Engineer: How does an antibody grip a surface that mixes a helix, exposed strand backbone and a glycine-rich loop, with charges scattered among the greasy patches? That is the problem this STAS domain-containing protein from Magnetospirillum poses.

Target: MDGGIVICLTGRVDYAAVGSFTSIIETAQELSPKRLLVDMTQVSGIDSVGFGLMIMLREALPTAQIVLSGAEGVAKRLLGLFDASSLFEIRE

Starting Fv: VH: EVQLLESGGRLVQPGGSLTLSCAASGFTFSSYDMSWLRQAPGKGLEWVSGISASGGDTYYAASVKGRFTISRDNSKNTLYLQMNSLTADDTAVYYCAKAIKIEGGGTVFSYWGQGTLVTVSS VL: DIQMTQSPSTLSASVGDRVNITCRASQSISNNLAWYQQKPGKAPKFLMYKASNLATGVPSRFSGSGSGTEFTLTISSLQPDDFATYYCQHYYSTPTTFGQGTKVEIK

Co-folded model of the target and the binder:
């Protein structure tokens, strides 16, 4: 499988995650990846502001494949409610 | 902008101990793996040690395993390397590096500090 | 451990020359290869990964090619800023190792 960069998110993906998303975007733009894997195994929740940050990530890397991996429970359900699969590849 | 500043390098006797520090700024330190690498004078680059973003996993080159301990304090944005039982073979410039995971388990080093010199000589 | 061998060890070239630096792995590493540039007294600078994927801000005169065991860094038209030592790195398995370096000098 073609290797991309891996970034881990932890805790809640809400407005408090702005700094983390800014850092992820800057690092990804530094490496110009074709593929970004976002490891969500340690994400506990997502709100609409947090999903807005994920849209910012999508828009910052318009040609990259962005994979959301490992979301479980409430986070997985919220990704479904936000229709995240329309913007991202969702992986178990 | 990403900044990494190593400190603590000095002249030590063989068998001695030393702790290196690396102060990080300009990125969310706790989100990224970090590594120490070194370069002996006039020689090439060698990976020394790595630590996961949380600090929960540590890795060592065979030449330093059992003698060196990598650690981090995410509340202080600081990476450390405790070096014990030093020998002349450990003389090098030591670099702190921001590590980027590649899918499949590999690591590249997107940003390096300017380094700190450790000299082991009697 | 995987050994990385670079050739040549030293290369003399003039501004405007096309420069090729070779890196050979002791076993297949697929395309798990990165290149770094280092100037005297300075930290290494990340150039590219995945054998050919340039980091942002790296001039387009740099390119990379290869897979398996043999890889090439090419500078299409050498500039004064490009006189440096270049290192390859494999990241196929633990431990990651570097080539011994190729110094590009002014002729």
């Amino acid at each position: 499988m073609d290797g991309g960069i891996v970034i881990c998110l932890t805790g809640r993906v809400d407005y408090a995650a702005v700094g983390s998303f800014t850092s992820i975007i800057e690092t990804a733009q530094e490496l110009s990846p074709k593929r970004l894997l976002v490891d969500m195994t340690q994400v506990s929740g997502i709100d609409s502001v947090g999903f807005g940050l994920m849209i910012m990530l999508r828009e910052a890397l318009p040609t990259a494949q962005i994979v959301l991996s490992g979301a479980e429970g409430v986070a997985k359900r919220l990704l479904g409610l936000f229709d995240a699969s329309s913007l991202f590849e969702i992986r178990e | 902008e990403v900044q990494l500043l190593e400190s603590g390098g000095r002249l030590v006797q063989p068998g001695g101990s030393l702790t290196l520090s690396c102060a990080a700024s300009g990125f969310t330190f706790s989100s990224y793996d970090m590594s120490w690498l070194r370069q002996a004078p006039g020689k090439g680059l060698e990976w020394v040690s790595g630590i996961s973003a949380s600090g929960g996993d540590t890795y060592y080159a065979a030449s330093v395993k059992g003698r060196f301990t990598i650690s981090r304090d995410n509340s202080k944005n600081t990476l450390y390397l405790q070096m014990n039982s030093l020998t002349a073979d450990d003389t090098a410039v030591y670099y702190c590096a921001k590590a980027i995971k590649i899918e499949g388990g590999g690591t590249v080093f997107s940003y390096w500090g300017q380094g700190t010199l450790v000299t082991v000589s009697s | 451990d995987i050994q990385m061998t670079q050739s040549p060890s030293t290369l003399s070239a003039s501004v405007g020359d096309r420069v090729n630096i070779t890196c050979r792995a002791s076993q297949s590493i697929s395309n798990n290869l990165a290149w770094y540039q280092q100037k005297p007294g300075k930290a290494p600078k990340f150039l590219m990964y995945k054998a050919s994927n340039l980091a942002t801000g790296v001039p387009s005169r740099f390119s990379g090619s290869g897979s398996g065991t043999e890889f090439t860094l090419t500078i299409s038209s050498l500039q004064p800023d490009d006189f440096a030592t270049y290192y390859c790195q494999h990241y196929y398995s633990t431990p990651t190792t570097f080539g011994q370096g190729t110094k590009v000098e002014i002729k």

Analyst: It has to balance nonpolar contact against the needs of buried polar groups. Every structure here is a model, and every effect on binding is computed from it, not measured. Numbering runs sequentially along the target, heavy chain (HC) and light chain (LC). Each candidate is compared with the incumbent, the best design so far.

Engineer: HC Thr28 hydrogen-bonds to target Ser23 through both backbone and side chain. What about threonine 28 to histidine?

Analyst: The mutation is predicted to be tolerated, with no gain, so the incumbent stays. His28 keeps the backbone bond and rests against target Gly19 and Ser20, perhaps offsetting the lost side-chain bond.

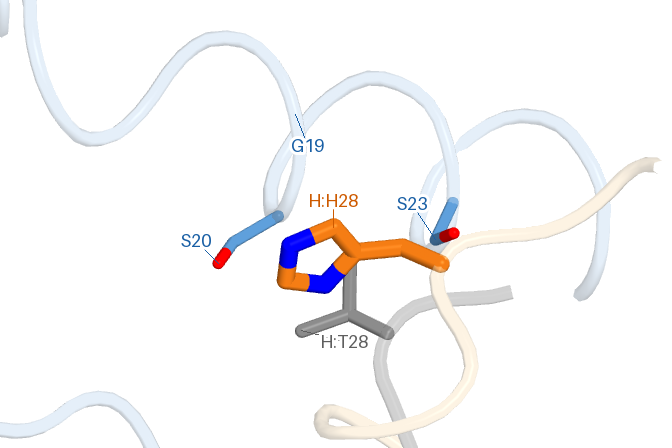
HC threonine 28 to histidine beside target Gly19, Ser20 and Ser23, with the old side chain gray, the new one orange and the target blue. These views use one predicted model apiece and draw its polar contacts as dashes; the description keeps to bonds found in a majority of the models.

Engineer: And HC threonine 28 to tryptophan, putting a larger ring in place of that Ser23 partner?

Analyst: Predicted binding is about the same, and Thr28 remains. Trp28 lies against target Gly19 and Thr22, with its backbone now bonding to Glu26. The position seems roomy, but bulk alone earns nothing.

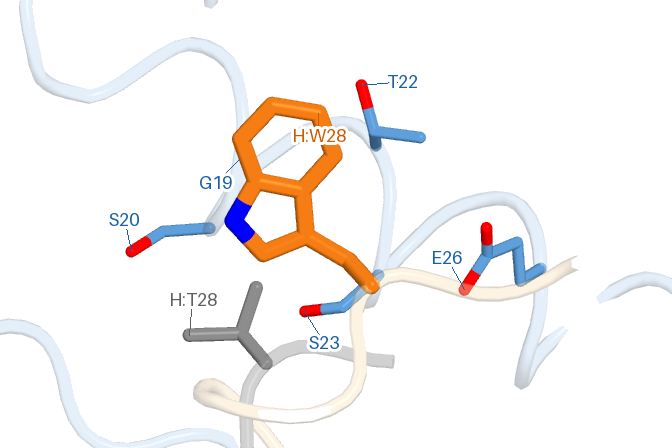
HC threonine 28 to tryptophan near target Gly19, Thr22, Ser23 and Glu26.

Engineer: HC Glu103 forms salt bridges with target Arg35 and Arg91, pairs backbones with Gly4, and touches Gly3 and Leu37. How does glutamate 103 to tyrosine fare?

Analyst: That candidate is predicted to bind worse and is dropped. Tyr103 contacts only target Val6, losing both salt bridges and the backbone bond. A neutral ring probably cannot replace a carboxylate facing two arginines.

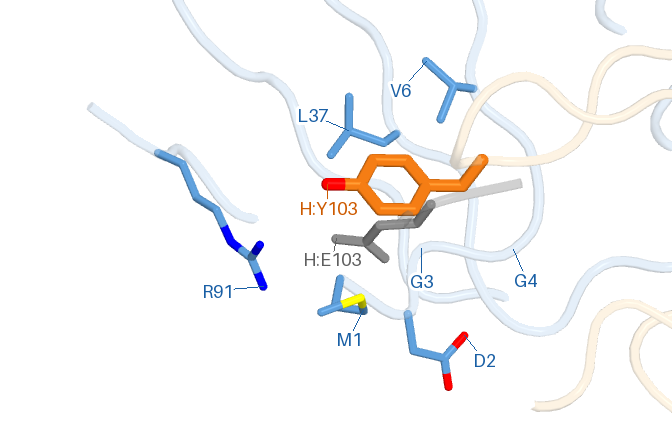
HC glutamate 103 to tyrosine among target Gly4, Val6, Leu37 and Arg91.

Engineer: Next door, HC Ile102 rests against target Gly3. What does isoleucine 102 to arginine do?

Analyst: It is predicted to be severely damaging, so Ile102 stays. The modelled binding arrangement is too uncertain to yield contacts. A long, charged side chain may fit poorly here, but that is conjecture.

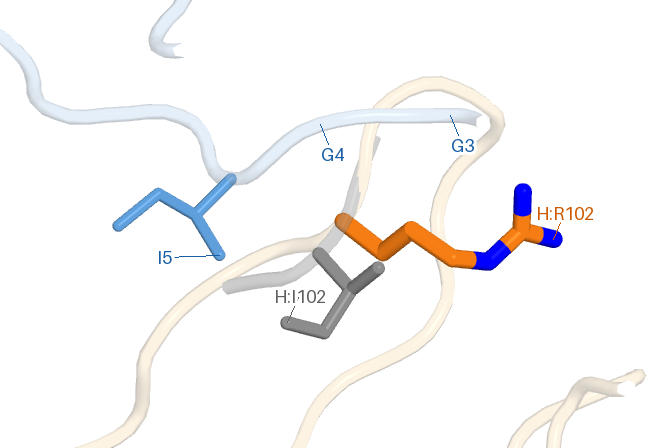
HC isoleucine 102 to arginine by target Gly3, Gly4 and Ile5.

Engineer: LC Lys50 hydrogen-bonds to the backbone of target Gly3. What about lysine 50 to tyrosine?

Analyst: This one is predicted to bind better and becomes the incumbent. Tyr50 spreads across target Asp2, Gly3 and Gly4 and bonds to the Gly4 backbone, while HC Ile102 and Glu103 give up contact with Gly3. Glycines leave the backbone exposed, which plausibly suits a flat ring.

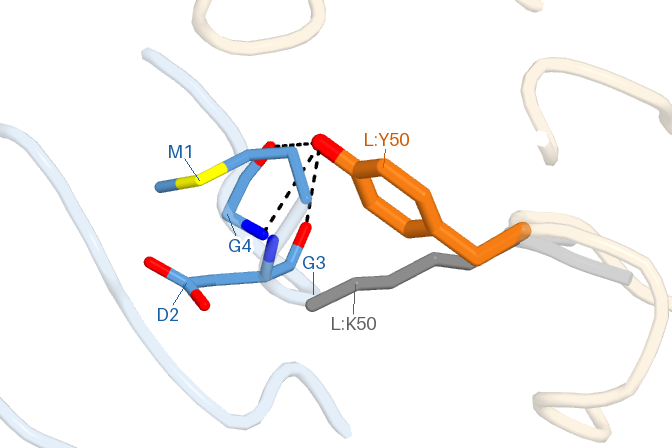
LC lysine 50 to tyrosine alongside target Asp2, Gly3 and Gly4.

Engineer: Take HC phenylalanine 27 to tyrosine together with LC asparagine 31 to serine. HC Phe27 only grazes target Ser23, and LC Asn31 has no lasting contact.

Analyst: The pair is predicted to be damaging, and neither is kept. Both positions stay as peripheral as before, and HC Tyr111 even gains a hydrogen bond to target Glu30. The contacts don't explain the decline, and neither mutation can be singled out.

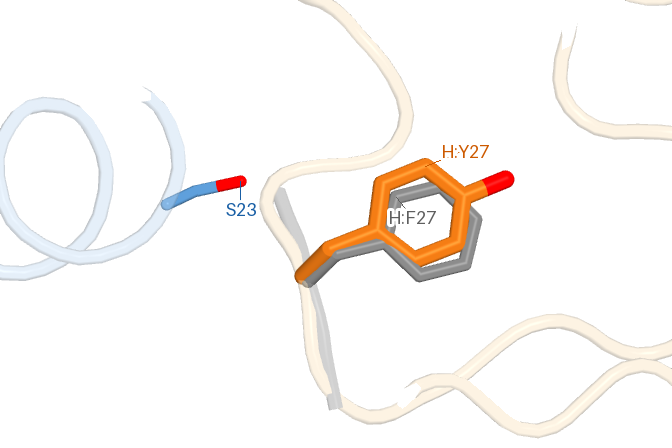
HC phenylalanine 27 to tyrosine near target Ser23.

Engineer: LC Tyr49, in the framework, sits against target Ile5 and Leu31 and bonds to the Leu31 backbone. How about tyrosine 49 to glutamate?

Analyst: The candidate is predicted to bind far worse and is set aside. Glu49 only brushes target Ile5, Leu31 and Pro33. It likely strips cover from a hydrophobic patch while placing a charge where water is hard to give up.

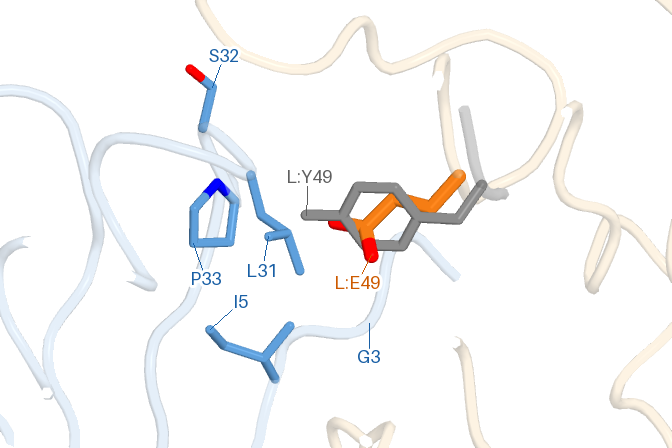
LC tyrosine 49 to glutamate facing target Ile5, Leu31 and Pro33.

Engineer: Suppose HC threonine 28 to histidine comes with HC valine 108 to isoleucine. Thr28 now touches target Ser20 and bonds through its backbone to Ser23; Val108 makes no consistent contact.

Analyst: Together they are predicted to be advantageous, and both enter the incumbent. His28 adds target Gly19, Ile108 reaches Leu31, and HC Tyr32 gains a bond to the target Ile24 backbone. His28 was neutral earlier, so the longer Ile108 is a tempting explanation, but no candidate isolates it.

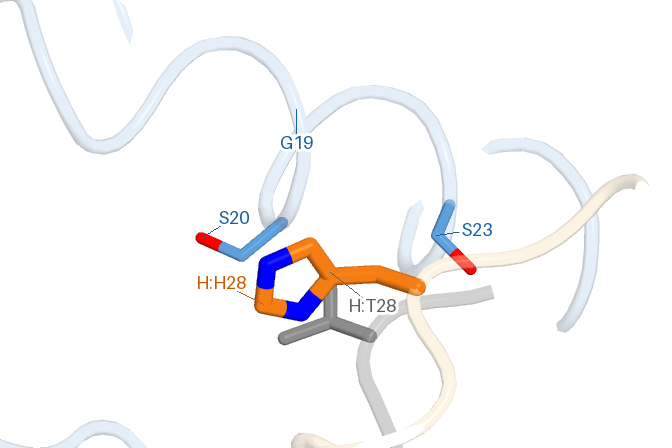
HC threonine 28 to histidine next to target Gly19, Ser20 and Ser23.

Engineer: LC Asn53 hydrogen-bonds to the backbone of target Ser32. What happens with asparagine 53 to proline?

Analyst: It is predicted to bind worse, so Asn53 stays. Pro53 holds no stable contact, LC Tyr49 loses target Ile5, and LC Tyr50 sits less closely on Gly4. Proline cannot donate a hydrogen bond, and its rigidity may unsettle those neighbours.

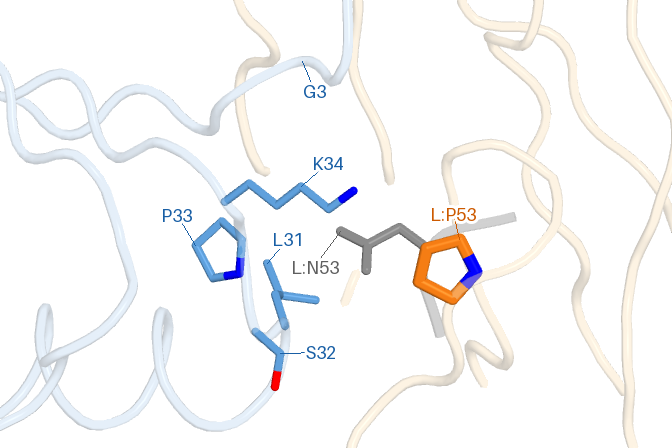
LC asparagine 53 to proline near target Leu31, Ser32 and Pro33.

Engineer: LC Ala55 makes only glancing contact with target Glu30. And alanine 55 to glycine?

Analyst: Removing that methyl is predicted to be damaging, and the incumbent holds. Gly55 skims target Glu30 just as before, so contacts offer no explanation. A floppier loop is one possibility.

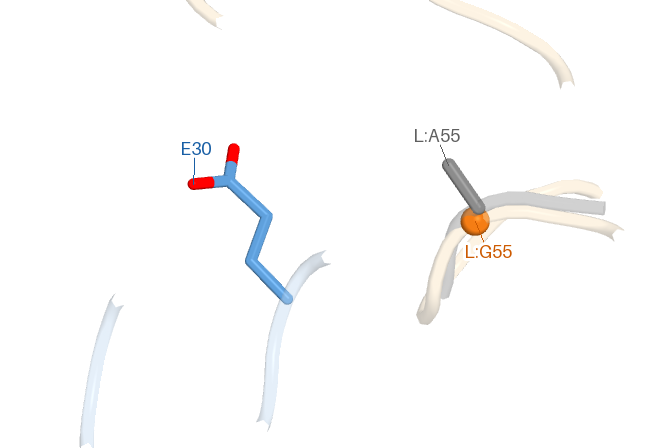
LC alanine 55 to glycine beside target Glu30.

Engineer: Consider HC tyrosine 32 to leucine with LC tyrosine 50 to lysine. Tyr32 touches target Ser23 and Thr27 and bonds to both, plus the Ile24 backbone. Tyr50 covers target Gly3 and Gly4, bonding to the latter.

Analyst: The combination is predicted to be tolerated, though it doesn't displace the incumbent. Leu32 hardly reaches target Thr27, while Lys50 touches Gly3 and bonds to the Asp2 backbone. HC Lys98 gains a salt bridge to target Glu30, and HC Ile100 meets Thr27. Such gains may compensate, but the two mutations' effects can't be separated.

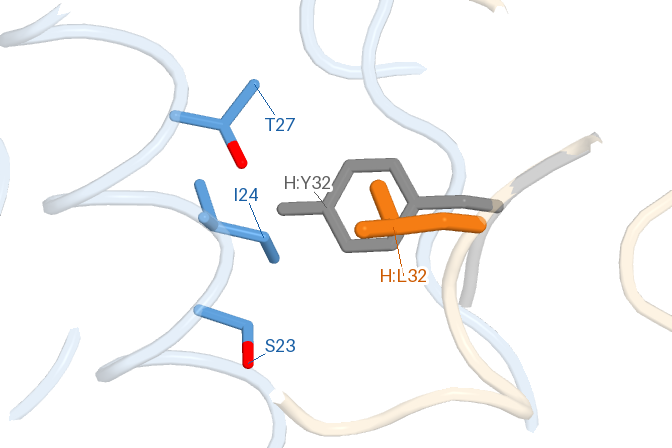
HC tyrosine 32 to leucine by target Ser23, Ile24 and Thr27.

Engineer: Back at LC Tyr49, with its target Ile5 and Leu31 contacts and its bond to the Leu31 backbone, what about tyrosine 49 to phenylalanine?

Analyst: Predicted binding hardly changes, and Tyr49 is retained. Phe49 loses the bond and lies against target Ile5 and Pro33. Given the glutamate result, the ring appears to matter more than the hydroxyl.

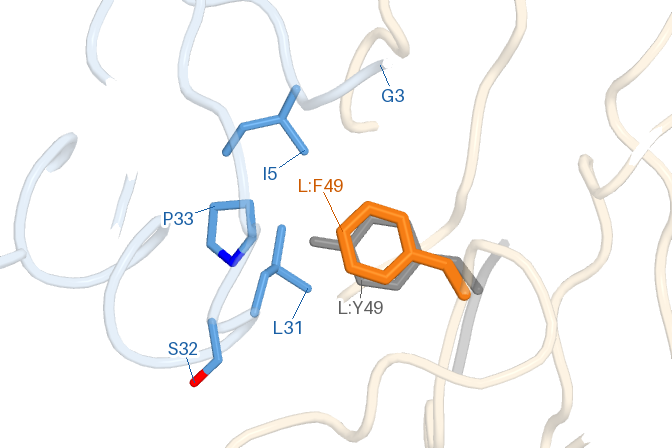
LC tyrosine 49 to phenylalanine with target Ile5, Leu31 and Pro33.

Engineer: How does HC isoleucine 102 to glutamate fare with LC tyrosine 50 to aspartate? Ile102 now only skims target Gly4, Ile5 and Val6, while Tyr50 covers Gly3 and Gly4 and bonds to Gly4.

Analyst: That candidate is predicted to bind worse, and both mutations are discarded. Each acid makes only faint contact with the glycine loop, and the ring's backbone bond is gone. Lost coverage or repulsion near target Asp2 could contribute, and either mutation could be responsible.

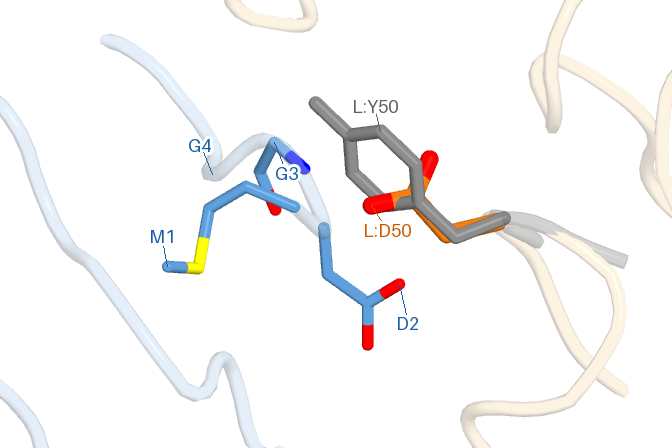
LC tyrosine 50 to aspartate near target Asp2, Gly3 and Gly4.

Engineer: LC Thr56 touches target Glu30, pairs backbones with it, and also bonds to Ser32 and the Gln29 and Glu30 backbones. What of threonine 56 to lysine?

Analyst: It is predicted to be tolerated without benefit, so Thr56 stays. Lys56 keeps the backbone pairing and contact with target Glu30 but forms no salt bridge. The bonds it loses seem dispensable.

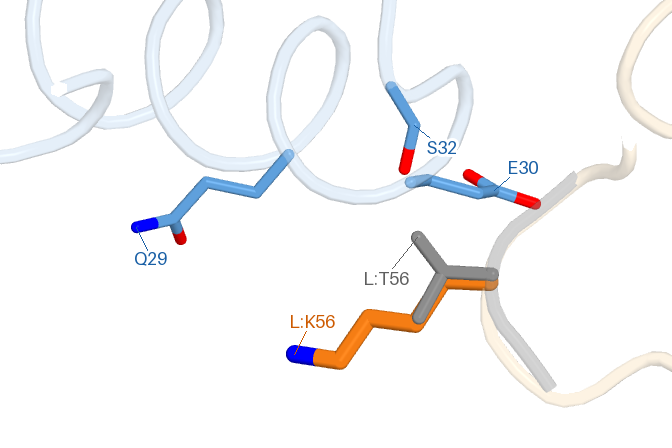
LC threonine 56 to lysine beside target Gln29, Glu30 and Ser32.

Engineer: HC Tyr32 still touches and bonds to target Ser23 and Thr27, and bonds to the Ile24 backbone. What does tyrosine 32 to phenylalanine give?

Analyst: The mutation is predicted to be advantageous and joins the incumbent. Phe32 nestles against target Ser23, Ile24 and Thr27 without hydrogen bonds, and HC Ile100 gains Thr27. The hydroxyl's bonds may not have repaid the cost of burying it, which would also fit the tolerated candidate carrying leucine here.

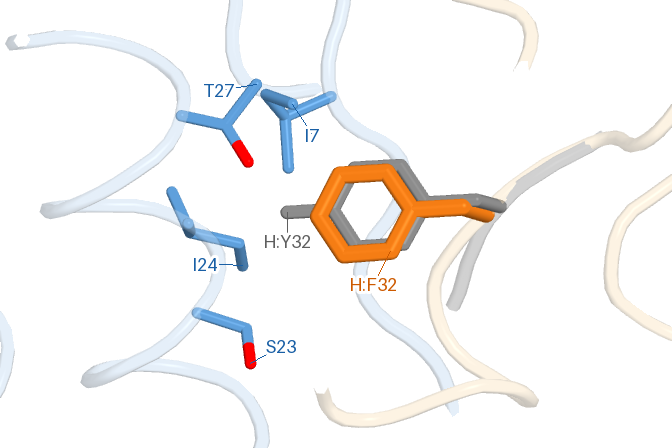
HC tyrosine 32 to phenylalanine against target Ser23, Ile24 and Thr27.

Engineer: Which design comes out best overall?

Analyst: The one carrying HC His28, Phe32 and Ile108 with LC Tyr50. It is predicted to bind far better than the start, and its interface is modelled with confidence.

Final Fv: VH: EVQLLESGGRLVQPGGSLTLSCAASGFHFSSFDMSWLRQAPGKGLEWVSGISASGGDTYYAASVKGRFTISRDNSKNTLYLQMNSLTADDTAVYYCAKAIKIEGGGTIFSYWGQGTLVTVSS VL: DIQMTQSPSTLSASVGDRVNITCRASQSISNNLAWYQQKPGKAPKFLMYYASNLATGVPSRFSGSGSGTEFTLTISSLQPDDFATYYCQHYYSTPTTFGQGTKVEIK

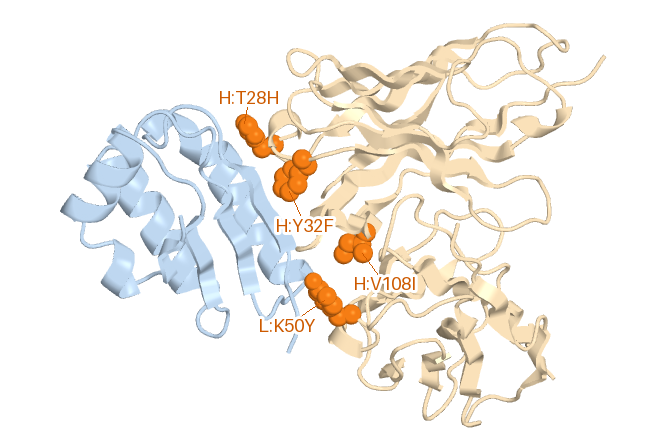
The whole final complex, with the target pale blue, the binder pale orange and the side chains that differ from the start as orange spheres.

Engineer: So what does this target want from a binder?

Analyst: The predictions favor rings at three places: phenylalanine at HC 32 against the target helix, tyrosine or phenylalanine at LC 49 by target Ile5, and tyrosine at LC 50 over the glycine loop. Nonpolar HC Ile100, HC Ile108 and LC Phe46 gather around target Leu31, though none is varied alone.

On the polar side, they favor HC Glu103 facing target Arg35 and Arg91, and LC Asn53 bonding to target Ser32. The models also retain backbone pairing from HC Lys101 to target Val6 and from LC Thr56 to target Glu30. HC 28 and LC 56 accept different side chains.

They disfavor glutamate at LC 49, arginine at HC 102, paired acids at HC 102 and LC 50, tyrosine at HC 103, proline at LC 53 and glycine at LC 55, along with HC Tyr27 combined with LC Ser31.